The binder covered a patch of a bacterial ribosomal protein L11 methylase made up of an exposed strand edge, a neighboring helix and nearby aromatic side chains. All structures were computed, and each change in binding reflects how a structure prediction model rated the interface, not a measurement.

Target sequence: MRDTAVDWEKLAKDNAYWAVLTEDRFRDKLDDAALDAFFASGEENVGGFLRLFSTTFPDVASPFETVIDFGCGAGRLLIPMARLSGAAYGIDIAPTMRELAAENAERRGVGVECVDTPEALVRRGVRADWVNSYIVLQHIEPRRGYFLINDLLQCVKPGGFATLHIPVFKTSDRTDYLNDRVRYFRNDSYYSETVYIDRDKYDHPDIQMFDYDANTVLALFHKNEMTDVRIVHDGASTGIHAYFFVGRRGR

Starting 68-residue minibinder: MDDDDDYRMMRVRIIHGDLEVTAYYVFSDDDDDHYVKMLEIKDKDGDIRRVYVNIRNLNRLLYLILKI

The two are predicted to dock like this:
Amino acid sequence: MRDTAVDWEKLAKDNAYWAVLTEDRFRDKLDDAALDAFFASGEENVGGFLRLFSTTFPDVASPFETVIDFGCGAGRLLIPMARLSGAAYGIDIAPTMRELAAENAERRGVGVECVDTPEALVRRGVRADWVNSYIVLQHIEPRRGYFLINDLLQCVKPGGFATLHIPVFKTSDRTDYLNDRVRYFRNDSYYSETVYIDRDKYDHPDIQMFDYDANTVLALFHKNEMTDVRIVHDGASTGIHAYFFVGRRGR
Amino acid sequence: MDDDDDYRMMRVRIIHGDLEVTAYYVFSDDDDDHYVKMLEIKDKDGDIRRVYVNIRNLNRLLYLILKI
């Protein structure tokens, strides 16, 4: 199993926006219209997450004092989150992604700070009203991923919230992917299935996809004083079933 | 559930479209004894049905709820 950090830095250098959203319009060199579409998709996602908060915990309202986006990439979610906060932190292990996020934030008139690990924020005593991760943990081997989740939850203020998007199981027969650009191999219940994107069109490393044990995730929430948790299905037409784990830290 | 003082308990609300299932998930320091003790299932009329269970595989529970 390859080191995830090396894989994502290579993808970031080769095709950063496509690594975040694997649509053809985000491949290679992006014009201004494609960039605007990329970031508009992030505004839409952040809006959806805020509706989830308001429905789930009606006393939550923006603006926030501090927000954290784990796996911030080129800033797709980080930037709209920053518009709603006094301080915004992005976390991405790929140095190229951190550089792009900072450049994009500056060009779009928001302040952000990007760091490489959740532990960096824990050490500094950074606490956030909102800690978010979306379409990131699926690419991190779960034994490491559980450690990262715990660090992220430690960054949640008393009364603050976490919204973590975590894949739990897959239902699709991967033969559909054998007739497509993607191959899919399951190792066991705790390890990823290797996903190959059509190599004839792309010169990049494989994108790894993992499923998490929901019992372990809930134990981490409980450990961090989050005893009223929502698990919201984010249905996927591809047969990958991820859930938003949404929790509020006790006051 | 105040009468479960020997166990640490977590209320987990599973939301799939209009369906809401609340799982009362317990953690115990007694070896491997963490499981869903009870489900509250809200029907179309808003009535809540309680079902006592012993479910140790949450991933499978989430899969079964998806199939409803």
């Amino acid at each position: 199993m390859r080191d995830t950090a090396v894989d994502w830095e290579k993808l970031a250098k080769d095709n950063a926006y496509w690594a975040v959203l694997t649509e053809d319009r985000f491949r290679d060199k992006l014009d201004d219209a494609a960039l605007d579409a990329f970031f508009a998709s992030g505004e839409e996602n952040v809006g959806g997450f805020l509706r989830l908060f308001s429905t789930t915990f009606p006393d939550v309202a923006s603006p926030f004092e501090t927000v954290i986006d784990f796996g911030c990439g080129a800033g797709r979610l980080l930037i709209p989150m920053a518009r709603l906060s006094g301080a915004a932190y992005g976390i991405d292990i790929a140095p190229t992604m951190r550089e792009l996020a900072a450049e994009n934030a500056e060009r779009r008139g928001v302040g952000v700070e990007c760091v490489d690990t959740p532990e960096a924020l824990v050490r500094r005593g950074v606490r956030a009203d909102w800690v978010n991760s979306y379409i990131v943990l699926q690419h991190i081997e779960p034994r490491r991923g559980y450690f990262l989740i715990n660090d992220l939850l430690q960054c949640v203020k008393p009364g603050g919230f976490a919204t973590l998007h975590i894949p739990v199981f897959k239902t699709s027969d991967r033969t559909d992917y054998l007739n497509d650009r993607v191959r899919y191999f399951r190792n066991d219940s705790y390890y990823s299935e290797t996903v190959y994107i059509d190599r004839d069109k792309y010169d990049h490393p494989d994108i790894q996809m993992f499923d998490y044990d929901a019992n372990t995730v809930l134990a981490l929430f409980h450990k961090n004083e989050m005893t009223d948790v929502r698990i919201v299905h984010d249905g996927a037409s591809t047969g990958i079933h991820a859930y938003f784990f949404v929790g509020r830290r006790g006051r | 559930m105040d009468d479960d003082d020997d166990y640490r308990m977590m209320r987990v609300r599973i939301i799939h479209g209009d369906l809401e299932v609340t799982a009362y998930y317990v953690f115990s320091d007694d070896d491997d004894d963490h499981y869903v003790k009870m489900l509250e299932i809200k029907d179309k009329d808003g009535d809540i049905r309680r079902v006592y269970v012993n479910i140790r595989n949450l991933n499978r529970l989430l899969y079964l709820i998806l199939k409803i």

The binder's first strand paired with target residues V229 to H233, its second strand faced the target helix around L218, and its second helix lay against target V168 and F169. Throughout, positions up to 68 belong to the binder and higher ones to the target.

The first mutant combined M10F and N59D. M10 had touched target L218, F221, H222, T227 and V229, while N59 hydrogen-bonded to the backbone of V168, Y212 and A214. Predicted affinity was lower. F10 reached only H222, and D59 kept only its bond to A214. Aspartate cannot donate hydrogen bonds as an amide does, and its charge near target D213 probably added to the cost.

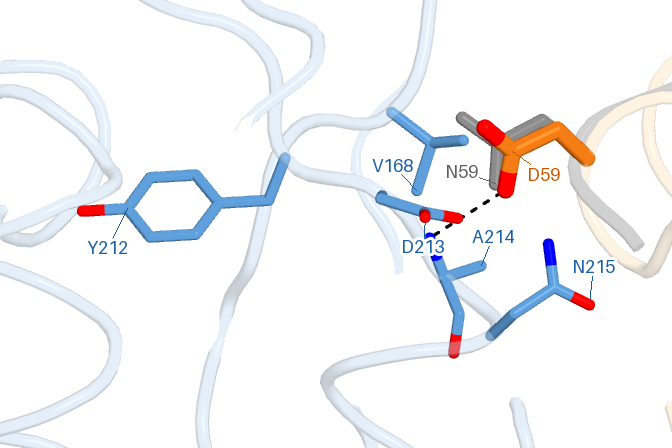
N59D beside target V168, Y212, D213 and A214, with the old side chain gray, the new one orange and target residues blue. In every panel, a dashed line is a polar contact in that particular model; the text counts only contacts that most of the models share.

R11F, R13K, I14L and L62M were then made in the starting design. R11 had formed a salt bridge with target D228, R13 lay against R230, I14 grazed I231, and L62 contacted V168 and Y243. This set was predicted to weaken binding greatly. K13 behaved like arginine and L14 rested on I231, but F11 lost the salt bridge and its backbone pairing, and M62 left V168 for H233. Either disruption could have been responsible.

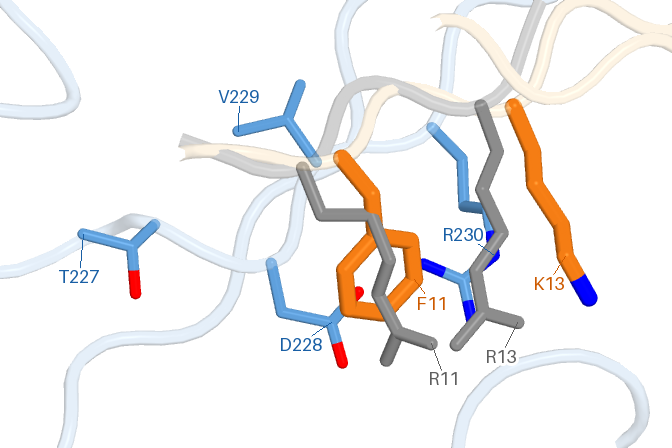
R13K and R11F along target T227 to R230.

The next mutant carried R56L, at a loop residue with a backbone hydrogen bond to target N215, and L58P, at a helix residue touching A214 and L218. Predicted affinity fell. L56 had no lasting contact, and although P58 stayed against the target helix, neighboring N59 lost its hold on V168. Proline may have distorted this end of the binder helix.

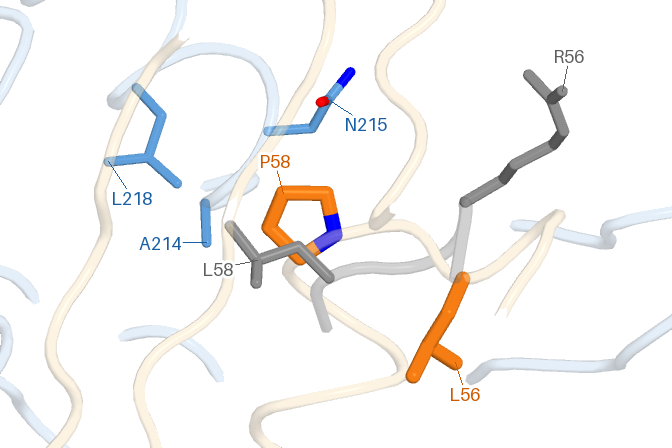
L58P and R56L near target A214, N215 and L218.

M10I, V12I, N59V and Y63L were tried together. M10 and V12 had shared target L218, N59 bonded to the target backbone, and Y63 leaned on F169 and T171. Predicted affinity was far lower. The binder could not be placed reliably, so contacts offered no explanation.

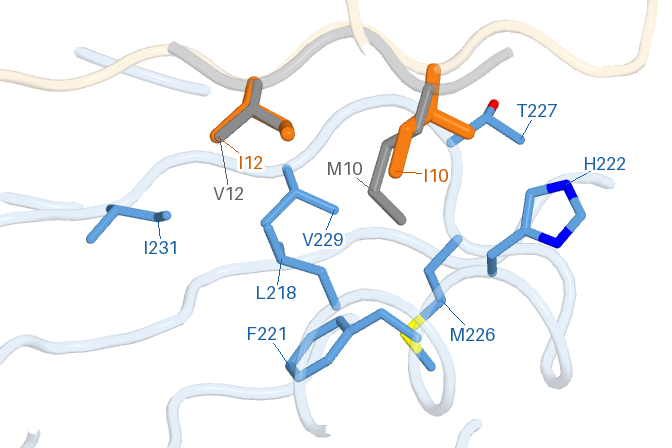
M10I and V12I with target L218, F221, H222 and I231.

Another mutant paired F27Q with L62V. F27, on the second strand, had covered target L218, A219 and H222, and L62 had met V168 and Y243. Binding was predicted to weaken sharply, and the binder's position was again uncertain. Both edits reduced nonpolar surface, a plausible but unconfirmed cause.

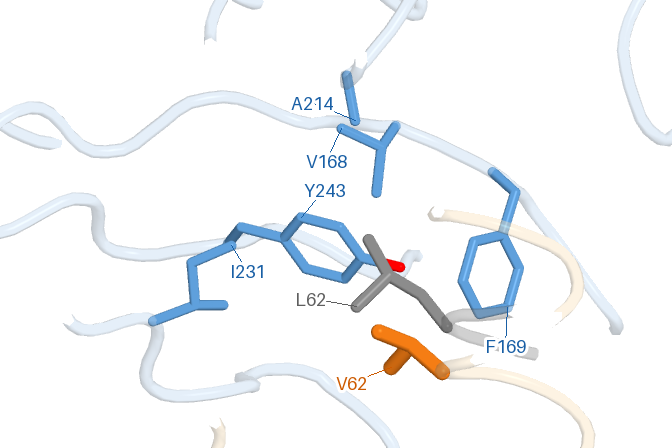
L62V among target V168, F169, I231 and Y243.

R13I and L66S replaced a strand arginine lying against target R230 and a helix leucine touching F169 and H241. Predicted affinity was higher, and both edits were carried forward in the best design so far. I13 preserved the backbone pairing with V229 and I231 and still contacted R230, whereas S66 only brushed F169. Relief of repulsion between the arginines was the likeliest reason, although neither edit was tested alone.

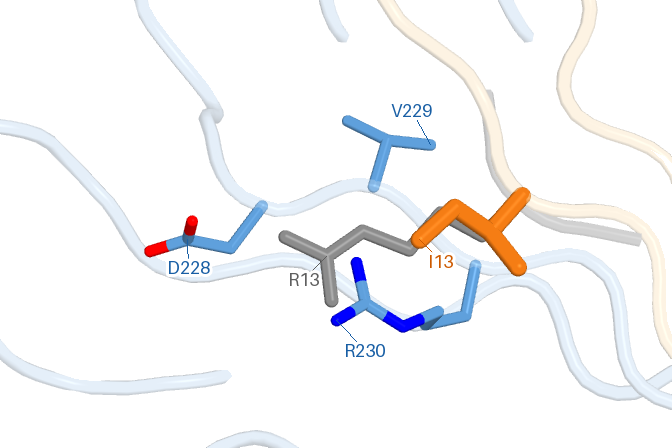
R13I next to target D228, V229 and R230.

On that background, Y7S and N59Y altered a first-helix residue with a backbone hydrogen bond to target H222 and the asparagine bonded to V168, Y212 and A214. The pair lowered predicted affinity. S7 scarcely reached H222, and Y59 gave up its backbone partners to lie against F169. The ring probably could not fit where the small amide had.

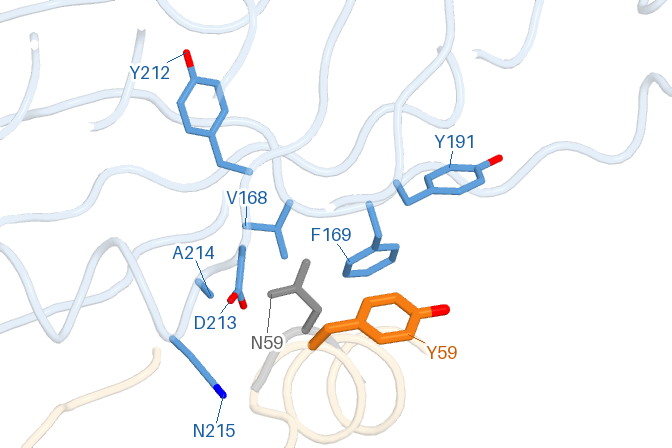
N59Y with target V168, F169, Y212 and A214.

Y7H, R8T, L58H and L62R came next. Y7 had bonded to target H222, which R8 grazed; L58 contacted A214, N215 and L218, and L62 sat among V168, I231 and Y243. Predicted affinity dropped steeply. The binder shifted, with H7 free of the target, T8 against H222, H58 bonded to Y243 and R62 on F169. Polar side chains at 58 and 62 likely suited this largely hydrophobic surface poorly.

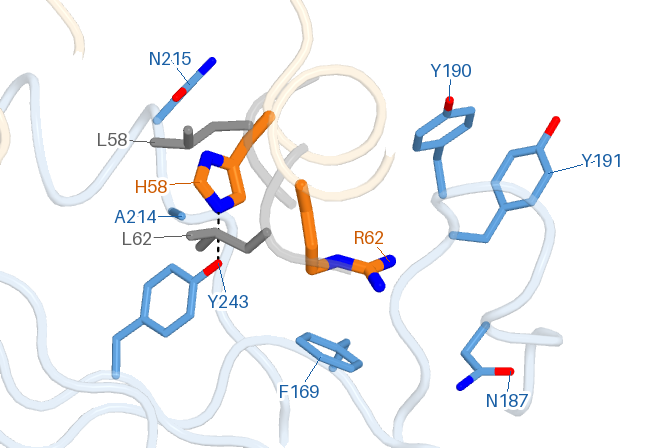
L58H and L62R near target F169, A214, N215 and Y243.

A further mutant combined H16Q, Y25H, N59M and Y63R. H16 had contacted target H233 and Y243, Y25 met N215 and L218, N59 held the target backbone, and Y63 touched F169 and T171. These edits were predicted to weaken binding substantially. Q16 bonded to H233 and R63 retained F169, but H25 had little contact and M59 made no hydrogen bonds. The losses at 25 and 59 plausibly mattered most.

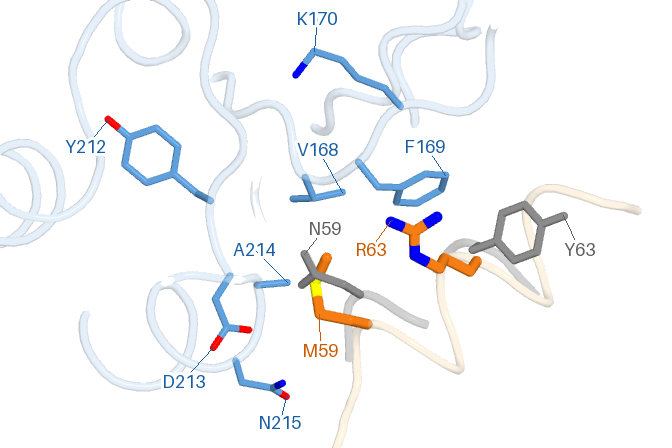
N59M and Y63R beside target V168, F169, D213 and A214.

Y7H was also tried with I15V. Y7 had bonded to target H222, while I15 paired with the backbone of I231 and H233 and touched V232. Predicted affinity was about the same, and the edits were not kept. H7 barely reached H222, but V15 reproduced the isoleucine's contacts, as might be expected of another β-branched residue in a strand.

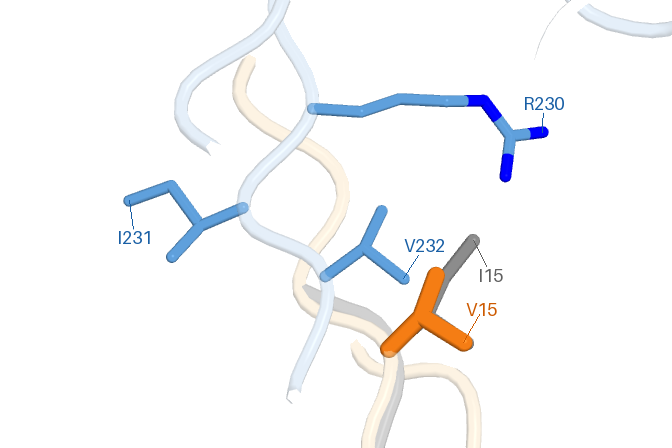
I15V against target R230, I231 and V232.

Y7S and Y63V replaced the tyrosine by target H222 and the one against F169 and T171. There was little change in predicted affinity, so the best design so far stood. S7 made no stable contact, and V63 still touched F169. Neither ring appeared essential, which pointed to N59Y as the cause of the earlier loss alongside Y7S.

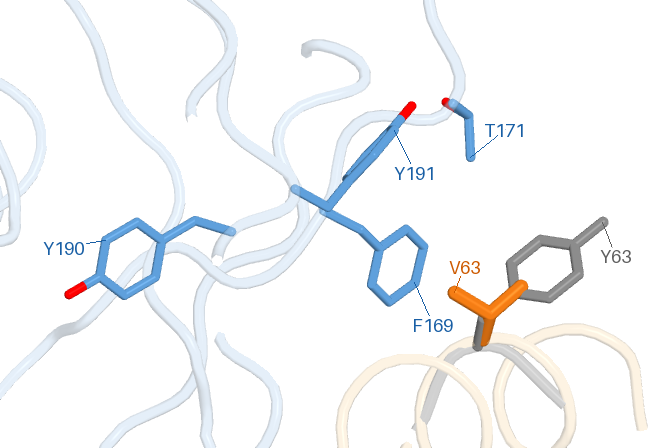
Y63V near target F169, T171, Y190 and Y191.

I15V, at the strand position over target V232, was next paired with Y63F, at the helix position over F169 and T171. Predicted affinity was essentially unchanged, and neither edit was adopted. V15 maintained the strand pairing and F63 stayed on F169, suggesting that the tyrosine hydroxyl contributed little.

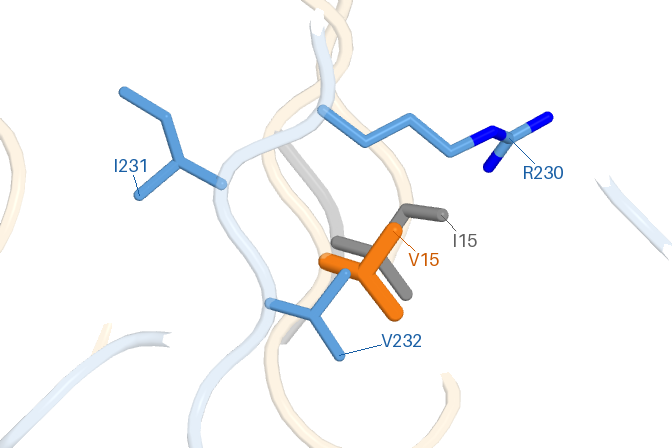
I15V alongside target R230 to V232.

Y25T and N59V changed the tyrosine touching target N215 and L218 and the asparagine bonded to the target backbone. Predicted affinity was much lower. T25 no longer held the target, and V59 only rested against V168. Threonine was probably too short to reach the target helix, while the valine side chain could not form hydrogen bonds.

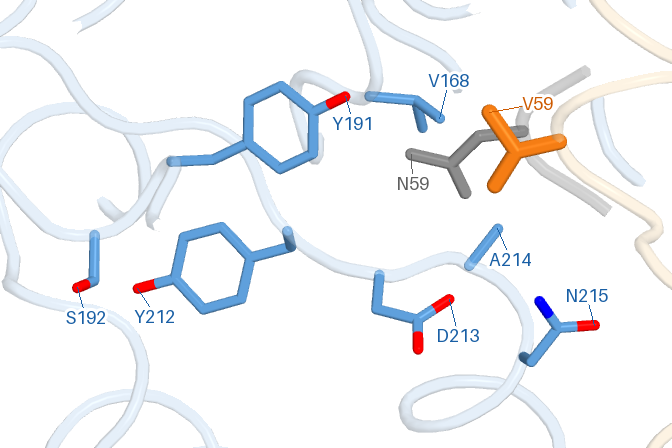
N59V with target V168, Y212, D213 and A214.

M10F, H16D, Y25F and L58M were introduced together. M10 had touched target F221, H222 and V229, H16 met H233 and Y243, and Y25 and L58 both contacted N215 and L218. The combination was predicted to strengthen binding and became the best design so far. F10 added contact with L218, D16 hydrogen-bonded to H233, and M58 lay across A214, N215 and L218. F25 kept L218 but lost its bond to N215, which gained one from binder H34. Better nonpolar packing around L218 may have helped, but no edit was isolated. Because M10F was tolerated here, N59D seemed the likelier liability in the first mutant.

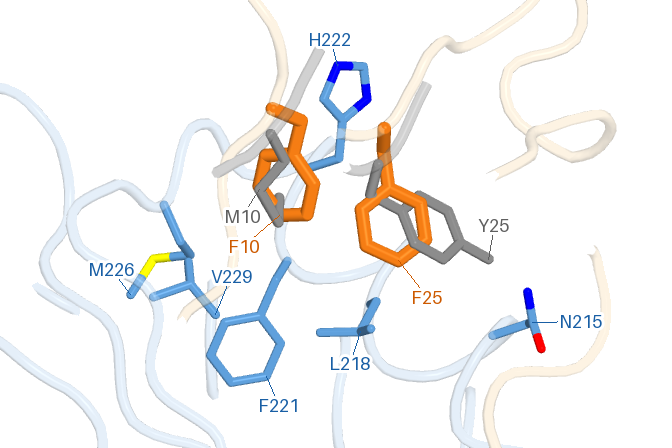
M10F and Y25F facing target N215, L218, F221 and H222.

In that design, Y7P and D47N altered residues of the first helix and fourth strand, neither in steady contact with the target. Predicted affinity stayed about level, and the edits were dropped. P7 and N47 likewise made no lasting contact, which probably explained the indifference.

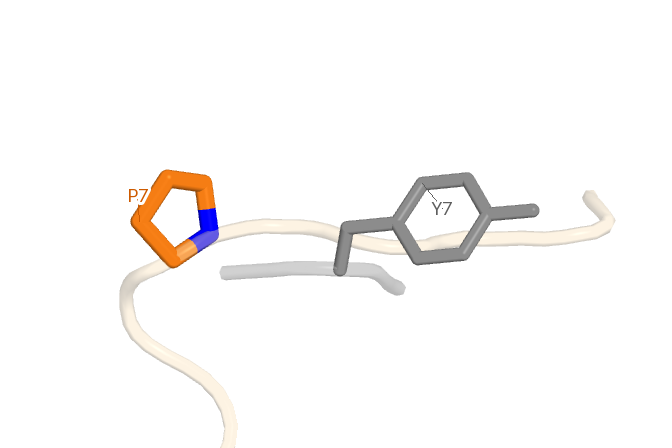
Y7P, with the old binder laid onto the new pose and no target residue close enough to draw.

Y7P was also combined with F10M, reverting the ring that touched target L218, F221, H222 and V229. Binding was predicted to be about as strong, and the mutant was not retained. P7 made a backbone hydrogen bond to H222, and M10 lost L218 while binder F27 regained it. Either residue thus seemed adequate at position 10, suggesting that M10F alone did not account for the earlier gain.

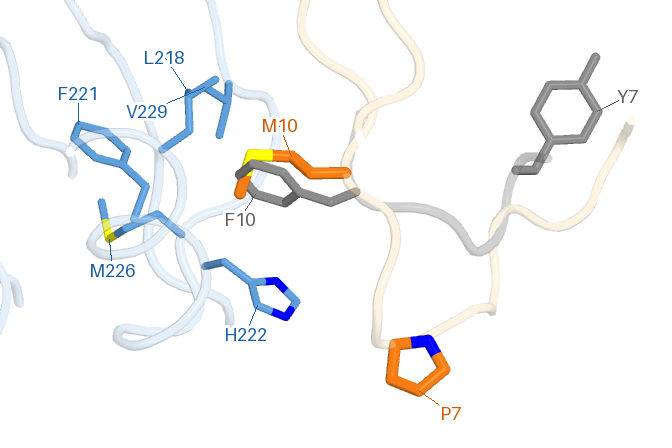
F10M and Y7P near target L218, F221, H222 and V229.

The best design overall carried M10F, R13I, H16D, Y25F, L58M and L66S. Its interface was modelled with confidence, and its predicted affinity was far higher than that of the starting design.

Final sequence: MDDDDDYRMFRVIIIDGDLEVTAYFVFSDDDDDHYVKMLEIKDKDGDIRRVYVNIRNMNRLLYLISKI

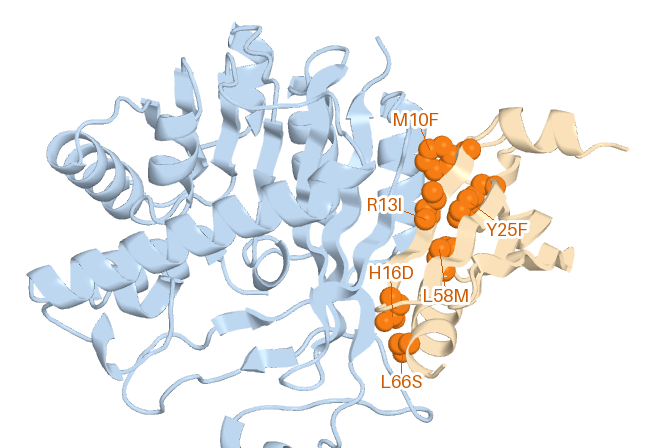
The final complex, with the target pale blue, the binder pale orange and side chains that differ from the start as orange spheres.

Although edits always came in groups, the predictions favored a consistent arrangement. A binder strand paired with target V229 to H233, with isoleucine rather than a positive charge at 13 beside R230, isoleucine or valine at 15, and a polar residue such as aspartate at 16 by H233. Sizable nonpolar side chains surrounded the target helix: phenylalanine or methionine at 10, phenylalanine at 25 and 27, and methionine or leucine at 58, supported by V12. On the second helix, the predictions favored asparagine at 59 for its bonds to the target backbone and leucine at 62 against V168, I231 and Y243; every mutant that replaced either had lower predicted affinity. Positions 7 and 47 were permissive, and 63 accepted other hydrophobic residues over F169. The predictions argued against disturbing the salt bridge between binder R11 and target D228, placing proline or histidine at 58, and putting smaller, more polar side chains at 25 or 27.